# Designing a minibinder against a bS18 N-acetyltransferase

The target was the [ribosomal protein bS18]-alanine N-acetyltransferase from Eubacteriales. Its site combined an exposed strand, hydrophobic patches and a cluster of acidic side chains.

Target sequence: MALSDAEKVAELERLCFSLPWSKRLVEESVSSPFDTGFVLEQGGEILAYGILSIVAGEGEIQRIAVLPEQRRRGLASKVMEAMKDYAIEQKAESILLEVRQSNEAARNLYKAWGFCEEGIRKGYYSDPKEDAILMGLRGL

Starting design, a 92-residue minibinder: MKFKNRYEFLKYLRKLKKKLKEELRKAPKSEQEKIFKEKLAEAIKAAYDYHSEVAKNASEEDKELPEKFLKDLKGIASYFYKGYGYPAEVRN

All structures were computed, and every effect on binding was a judgment drawn from the modelled interface, not a measurement.

The binder's first helix lay against target Phe34, Val55 and Ala56 and offered lysines to target Glu58, Glu60 and Glu98. Its third helix and the following loop covered target Trp21 and Leu25, while its terminal strand paired with the target backbone at Gln62 and Ile64. Each step made substitutions in the working design, the best binder so far.

## Arg25→Tyr

Arg25→Tyr, in the first helix, was predicted to be beneficial and was kept. The arginine had rested against target Arg121, whereas the tyrosine met target Tyr124. Exchanging neighbouring positive charges for an aromatic contact plausibly explained the gain.

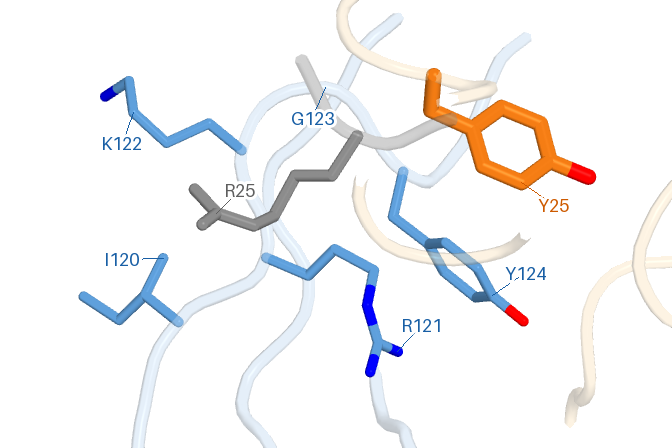
Arg25→Tyr near target Arg121 and Tyr124, with the old side chain gray, the new one orange and target residues blue. These views use one predicted model apiece and draw its polar contacts as dashes; only those that persist from model to model count as bonds in the text.

## Arg6→Tyr

Arg6→Tyr was predicted to be strongly deleterious. This first-helix arginine had only grazed target Phe34, yet the variant could not be placed reliably on the target. So slight a contact did not explain the loss.

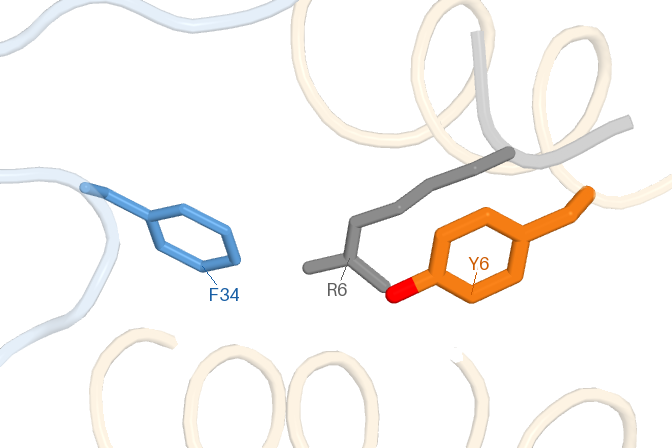
Arg6→Tyr beside target Phe34, overlaid on the earlier pose.

## Arg14→Leu

The prediction for Arg14→Leu was strongly deleterious. From the first helix, arginine had touched target Ala56 and Glu58 and hydrogen-bonded to the Ala56 backbone. Leucine, whose side chain cannot hydrogen-bond, met target Val55 instead. Binder Leu10, Lys11 and Leu13 also lost contacts, suggesting that arginine had helped seat this version of the helix.

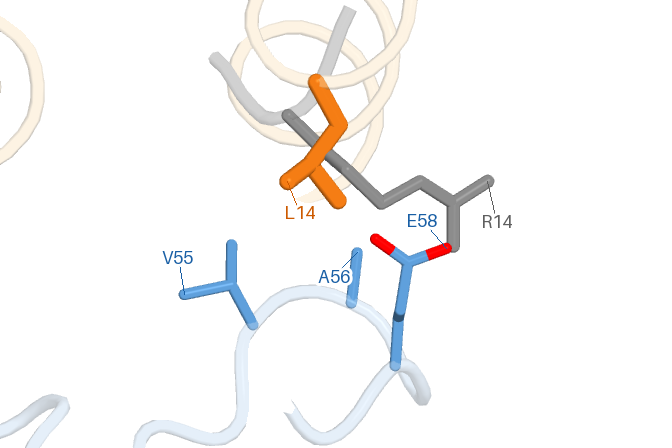
Arg14→Leu with target Val55, Ala56 and Glu58.

## Ser78→Thr and Asn92→Ile

Together, Ser78→Thr and Asn92→Ile were predicted to be neutral and were not kept. Both original residues had only skimmed the target. Threonine, in the third helix, leaned on target Glu28, and the terminal isoleucine nestled among target Ile64, Ala76, Ala106 and Leu109. Contacts lost by binder Arg14 and Lys71 may have offset this packing.

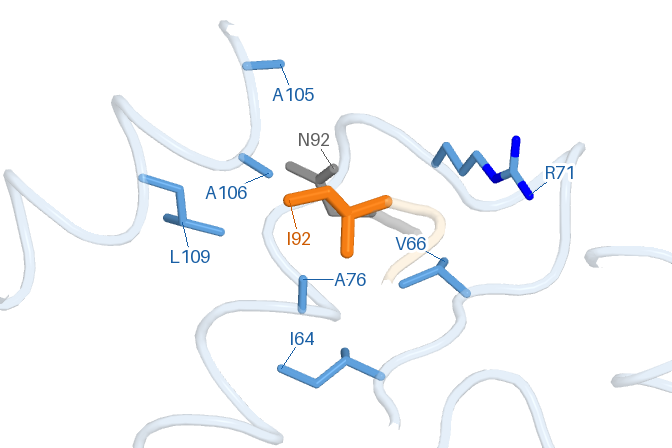
Asn92→Ile among target Ile64, Ala76, Ala106 and Leu109.

## Lys11→Tyr, Lys82→Asp and Tyr86→Ile

Combining Lys11→Tyr, Lys82→Asp and Tyr86→Ile was predicted to be strongly deleterious. Position 11 still touched target Ala56, but positions 82 and 86 released target Trp21 and Leu25, and the binder shifted. Lys82 had also hydrogen-bonded to target Ser29 and formed a salt bridge with target Asp35, which aspartate would probably repel.

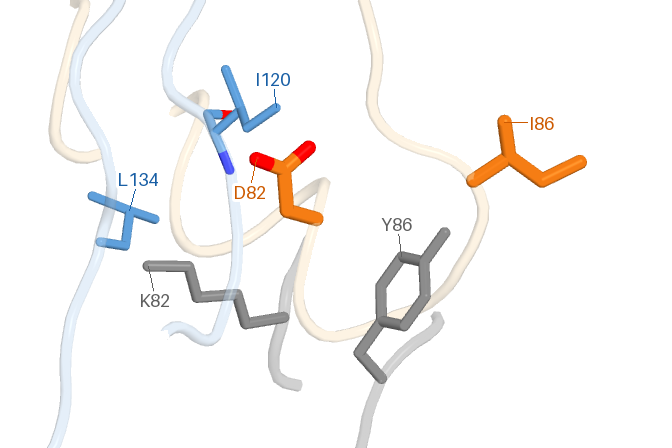
Lys82→Asp and Tyr86→Ile with target Ile120 and Leu134, the old binder overlaid on the new pose.

## Arg14→Leu, Phe36→Tyr and Arg91→Gln

A strongly deleterious effect was predicted for Arg14→Leu, Phe36→Tyr and Arg91→Gln. Position 36, in the second helix, made no lasting contact either way. In the strand, glutamine preserved arginine's hydrogen bonds to target Cys16 and Ile64. Leu14 again gave up the bond to target Ala56, making it the likeliest cause, given its effect alone.

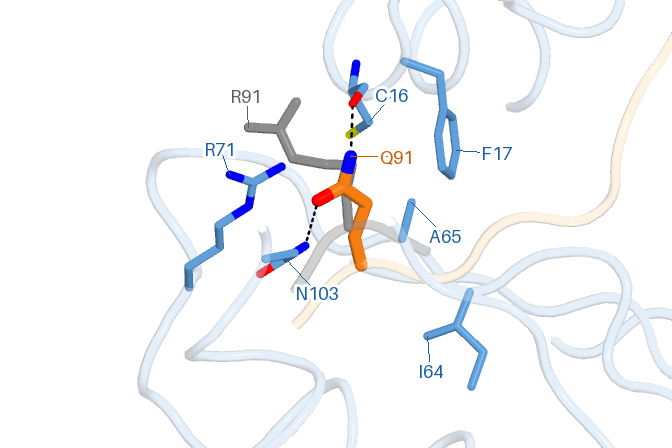
Arg91→Gln near target Cys16, Phe17, Ile64 and Asn103.

## Arg91→Gln and Asn92→Ile

Arg91→Gln with Asn92→Ile was predicted to be deleterious. Glutamine lacked arginine's hydrogen bond to target Cys16 but added backbone pairing with target Val66, while isoleucine filled the adjacent hydrophobic pocket. Farther away, the first helix lost some packing on target Phe34 and Ala56 but gained salt bridges. These mixed changes offered no clear explanation.

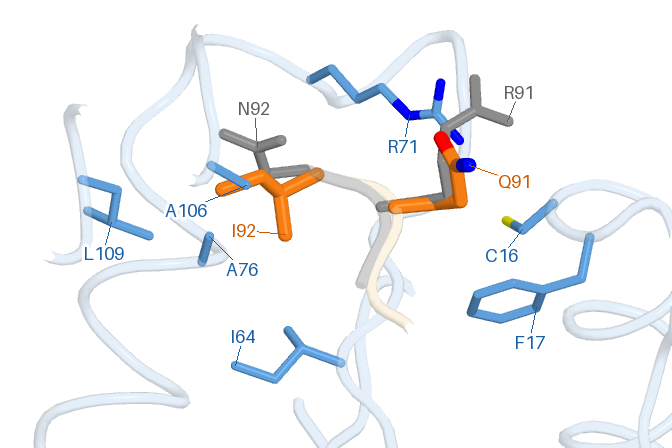
Arg91→Gln and Asn92→Ile with target Cys16, Phe17, Ile64 and Leu109.

## Arg14→Lys, Tyr79→Lys and Glu89→Pro

The set Arg14→Lys, Tyr79→Lys and Glu89→Pro was predicted to be strongly deleterious, and no dependable complex emerged. Arg14 had bonded to target Ala56, and Tyr79 had covered target Phe34 and Val55. Glu89 had formed a salt bridge with target Arg100 and paired with the target's Gln62 backbone. Proline lacks an amide hydrogen and could have disrupted that pairing, although its effect was not isolated.

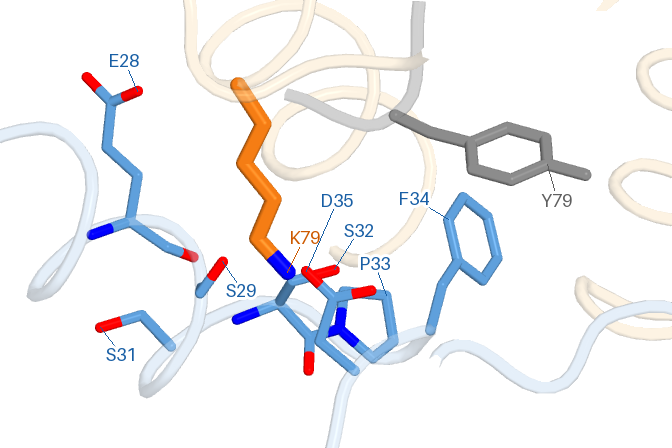
Tyr79→Lys near target Pro33, Phe34 and Asp35, overlaid on the earlier pose.

## Phe9→Tyr

Phe9→Tyr was neutral in the prediction and was not adopted. Neither ring at this first-helix position engaged the target consistently, so the added hydroxyl presumably had little to contribute.

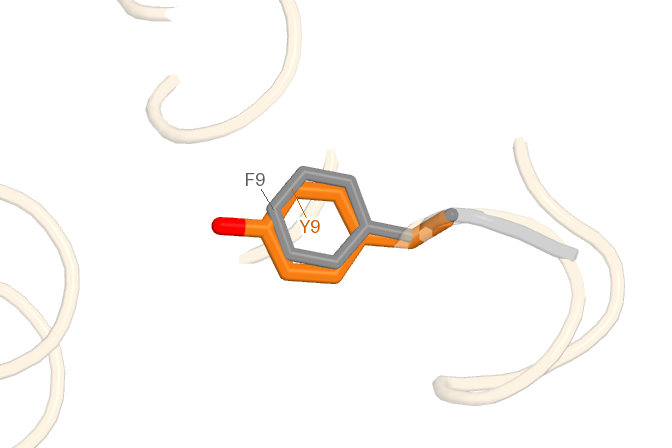
Phe9→Tyr, with no target residue close enough to draw.

## Tyr81→Leu and Glu89→Thr

Pairing Tyr81→Leu with Glu89→Thr was predicted to be strongly deleterious, leaving the binder's placement uncertain. Tyr81, in the third helix, had rested on target Leu25. Threonine could not reproduce Glu89's charge pairing with target Arg100, but either substitution might have been responsible.

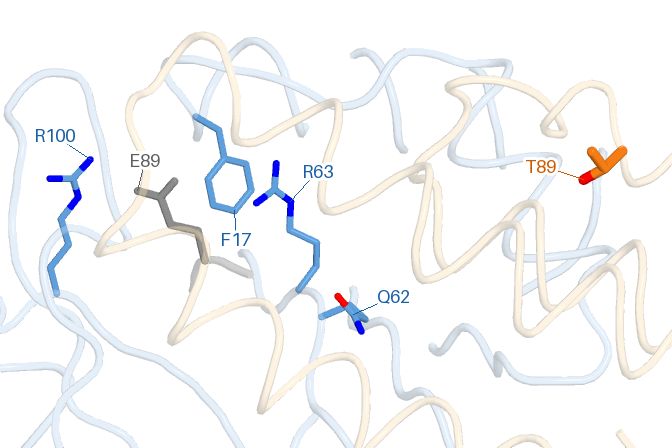
Glu89→Thr near target Phe17, Gln62 and Arg100, overlaid on the earlier pose.

## Leu10→Glu, Ser78→Thr and Asn92→Ile

Leu10→Glu, Ser78→Thr and Asn92→Ile were predicted to be beneficial, and all joined Tyr25 in the working design. Glutamate retained leucine's packing on target Phe34, Val55 and Ala56 and added a hydrogen bond to the Ala56 backbone. Thr78 made only glancing contacts, while Ile92 occupied the pocket around target Ile64 and Leu109. Those two substitutions had been neutral as a pair, so Glu10 apparently made the difference in this combination.

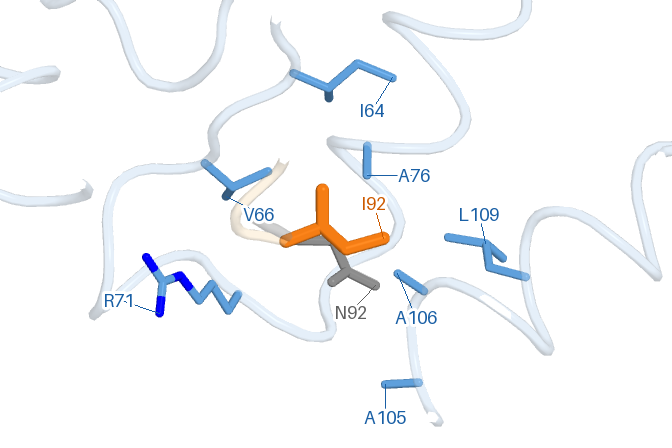
Asn92→Ile among target Ile64, Val66, Ala76, Ala106 and Leu109.

## Tyr81→Phe, Ala88→Arg and Arg91→Glu

For Tyr81→Phe, Ala88→Arg and Arg91→Glu, the predicted effect was strongly deleterious, with no trustworthy binding arrangement. Tyr81 had merely brushed target Leu25, whereas Ala88 had fitted against target Gln62, and Arg91 against target Cys16 and Phe17. Crowding at position 88 or charge reversal at 91 could have unsettled the strand.

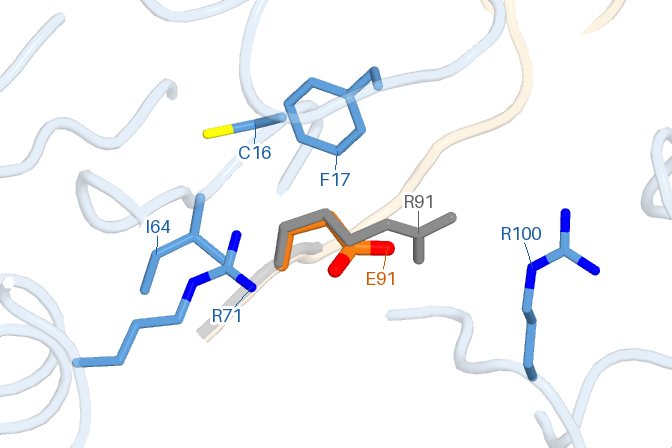
Arg91→Glu with target Cys16, Phe17, Arg71 and Arg100.

## Glu10→Val and Glu89→Leu

Glu10→Val plus Glu89→Leu was predicted to be strongly deleterious. Valine kept only the packing on target Ala56. Leucine still touched target Phe17 but lost both the salt bridge to target Arg100 and the backbone pairing with target Gln62. This again suggested a need for Glu89, without isolating it.

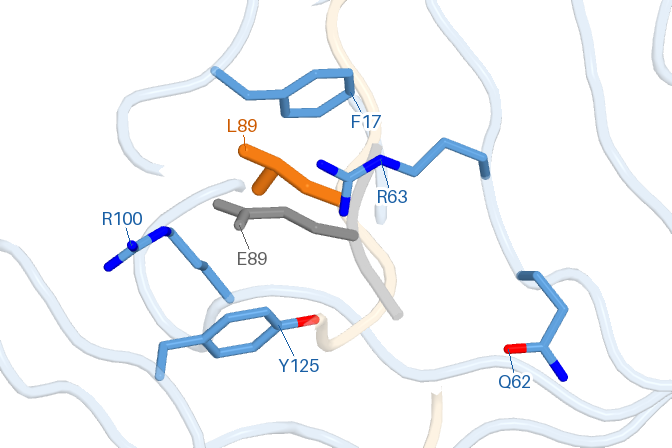
Glu89→Leu beside target Phe17, Gln62, Arg100 and Tyr125.

## Arg14→Leu and Lys17→Phe

Arg14→Leu with Lys17→Phe was predicted to be beneficial, and both were carried forward. Leucine lay against target Glu58 without arginine's bond to target Ala56. Phenylalanine, a turn along the helix, traded a salt bridge with target Glu60 for a faint touch. Meanwhile, binder Lys82 gained a hydrogen bond to target Gln62.

The local contacts did not explain the gain. Leu14 had been strongly deleterious earlier, so its effect evidently depended on its neighbours, perhaps Glu10 or the new phenylalanine.

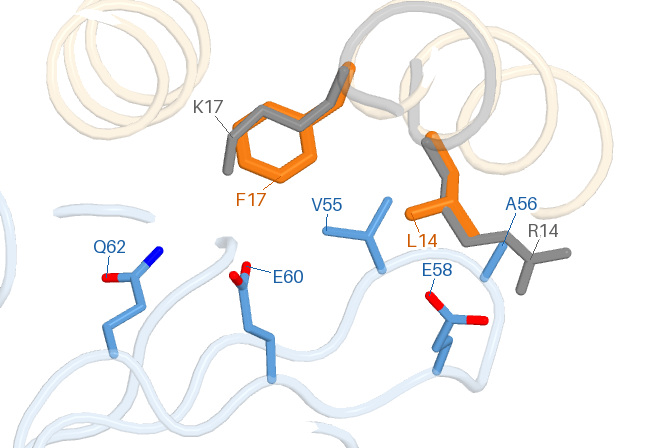
Arg14→Leu and Lys17→Phe with target Ala56, Glu58 and Glu60.

## Tyr79→Asp and Lys82→Arg

The third-helix substitutions Tyr79→Asp and Lys82→Arg were predicted to be deleterious. Aspartate abandoned tyrosine's contact with target Val55. Arginine preserved the salt bridge to target Asp35 but not lysine's hydrogen bonds to target Ser29 and Gln62. Either lost hydrophobic cover or poorer polar geometry could have mattered.

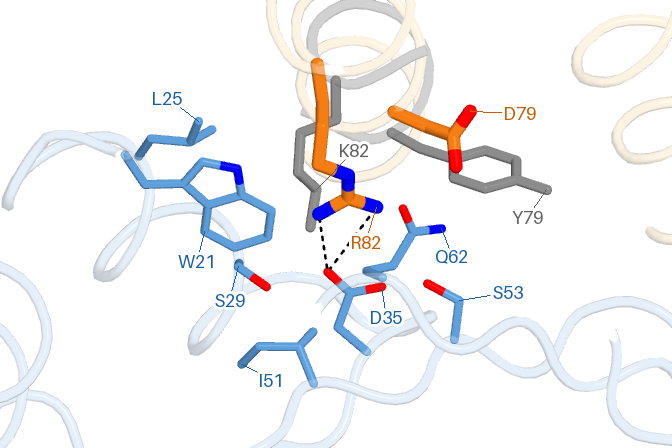
Tyr79→Asp and Lys82→Arg near target Trp21, Ser29, Asp35 and Gln62.

## Glu10→Asp, Ala88→Ser and Arg91→Gln

A neutral outcome was predicted for Glu10→Asp, Ala88→Ser and Arg91→Gln, so the working design stood. The shorter aspartate lost the hydrogen bond to target Ala56, and glutamine lost the one to target Cys16. Serine added one to target Glu60, possibly compensating. Neither lost bond appeared indispensable here.

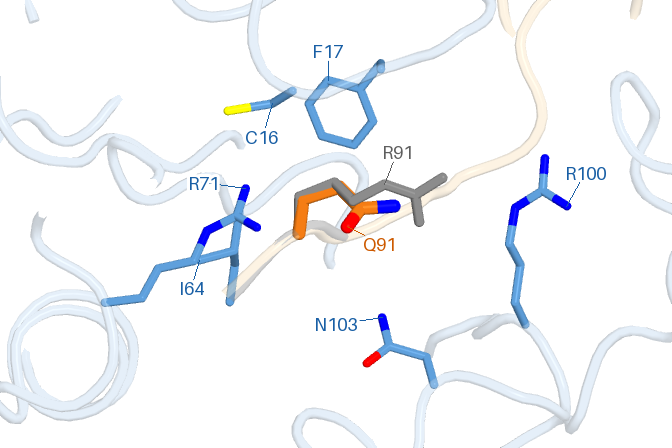
Arg91→Gln beside target Cys16, Phe17, Ile64 and Arg100.

## Glu22→Asp and Arg91→Gln

Glu22→Asp and Arg91→Gln were predicted to be neutral and were not retained. Aspartate gave the first helix a new salt bridge with target Arg121. Glutamine maintained the packing on target Cys16 and Phe17 and the backbone pairing with target Ile64 and Val66, which may have mattered more than arginine's charge.

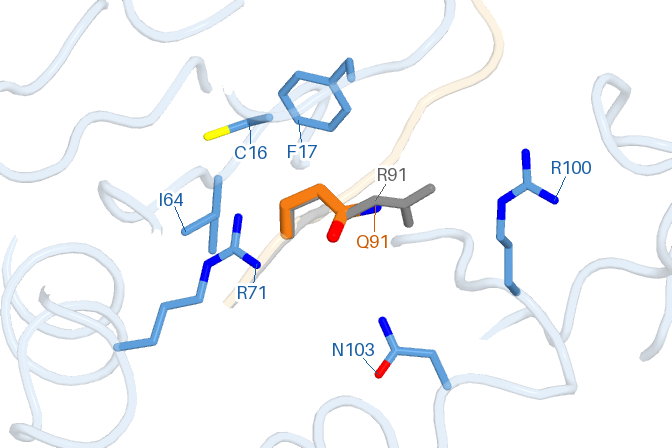
Arg91→Gln with target Cys16, Phe17 and Ile64.

## Leu13→Ile

Leu13→Ile was predicted to be neutral and left the working design unchanged. Isoleucine lost leucine's contact with target Phe34, while neighbouring binder Leu14 gained one with target Val55, perhaps an even exchange.

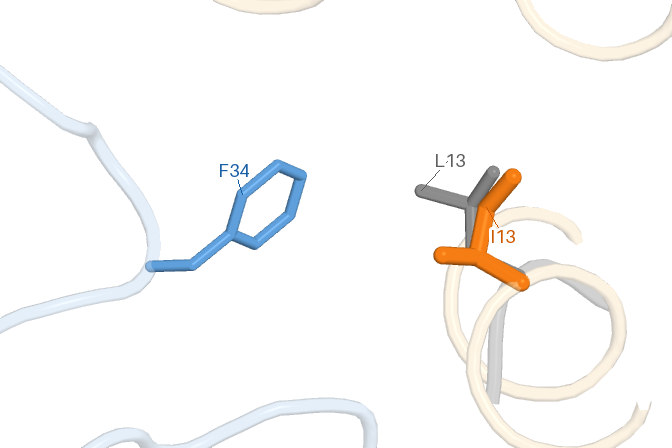
Leu13→Ile near target Phe34.

## The resulting design and what the target wanted

The best design carried Leu10→Glu, Arg14→Leu, Lys17→Phe, Arg25→Tyr, Ser78→Thr and Asn92→Ile. Its interface was modelled with confidence and predicted to be far better than that of the start.

Final sequence: MKFKNRYEFEKYLLKLFKKLKEELYKAPKSEQEKIFKEKLAEAIKAAYDYHSEVAKNASEEDKELPEKFLKDLKGIATYFYKGYGYPAEVRI

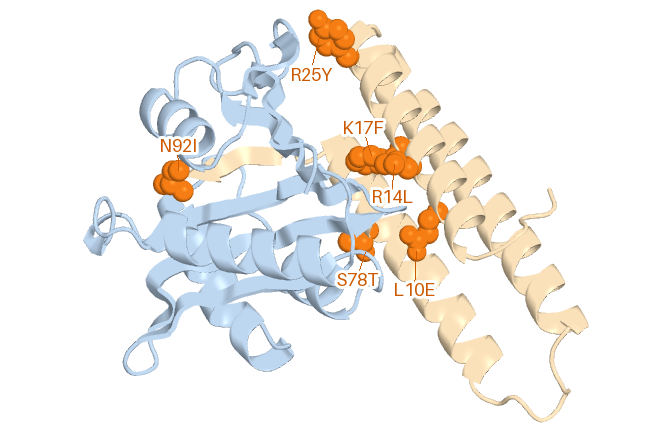
The final complex, with the target pale blue, the binder pale orange and side chains differing from the start as orange spheres.

The predictions favored a binder strand paired with target Gln62, Ile64 and Val66. Along it, they suited a small residue at 88, glutamate at 89 facing target Arg100, and isoleucine at 92 in the hydrophobic pocket. Position 91 took arginine or, in some combinations, glutamine. Nearby, they favored Lys82 opposite target Asp35, with Tyr79 and Tyr86 covering hydrophobic surface.

In the first helix, the favored residues were Glu10 beside target Ala56, Tyr25 near target Arg121, and Leu14 accompanied by both Glu10 and binder Phe17. Binder Lys18 and Lys21 supplied salt bridges to the acidic cluster but were never varied.

The predictions argued against tyrosine at binder position 6 and against introducing Leu14 alone. Less certainly, because the substitutions came in groups, they disfavored replacing Glu89, adding a bulky side chain at 88, or placing acidic residues at 79, 82 or 91.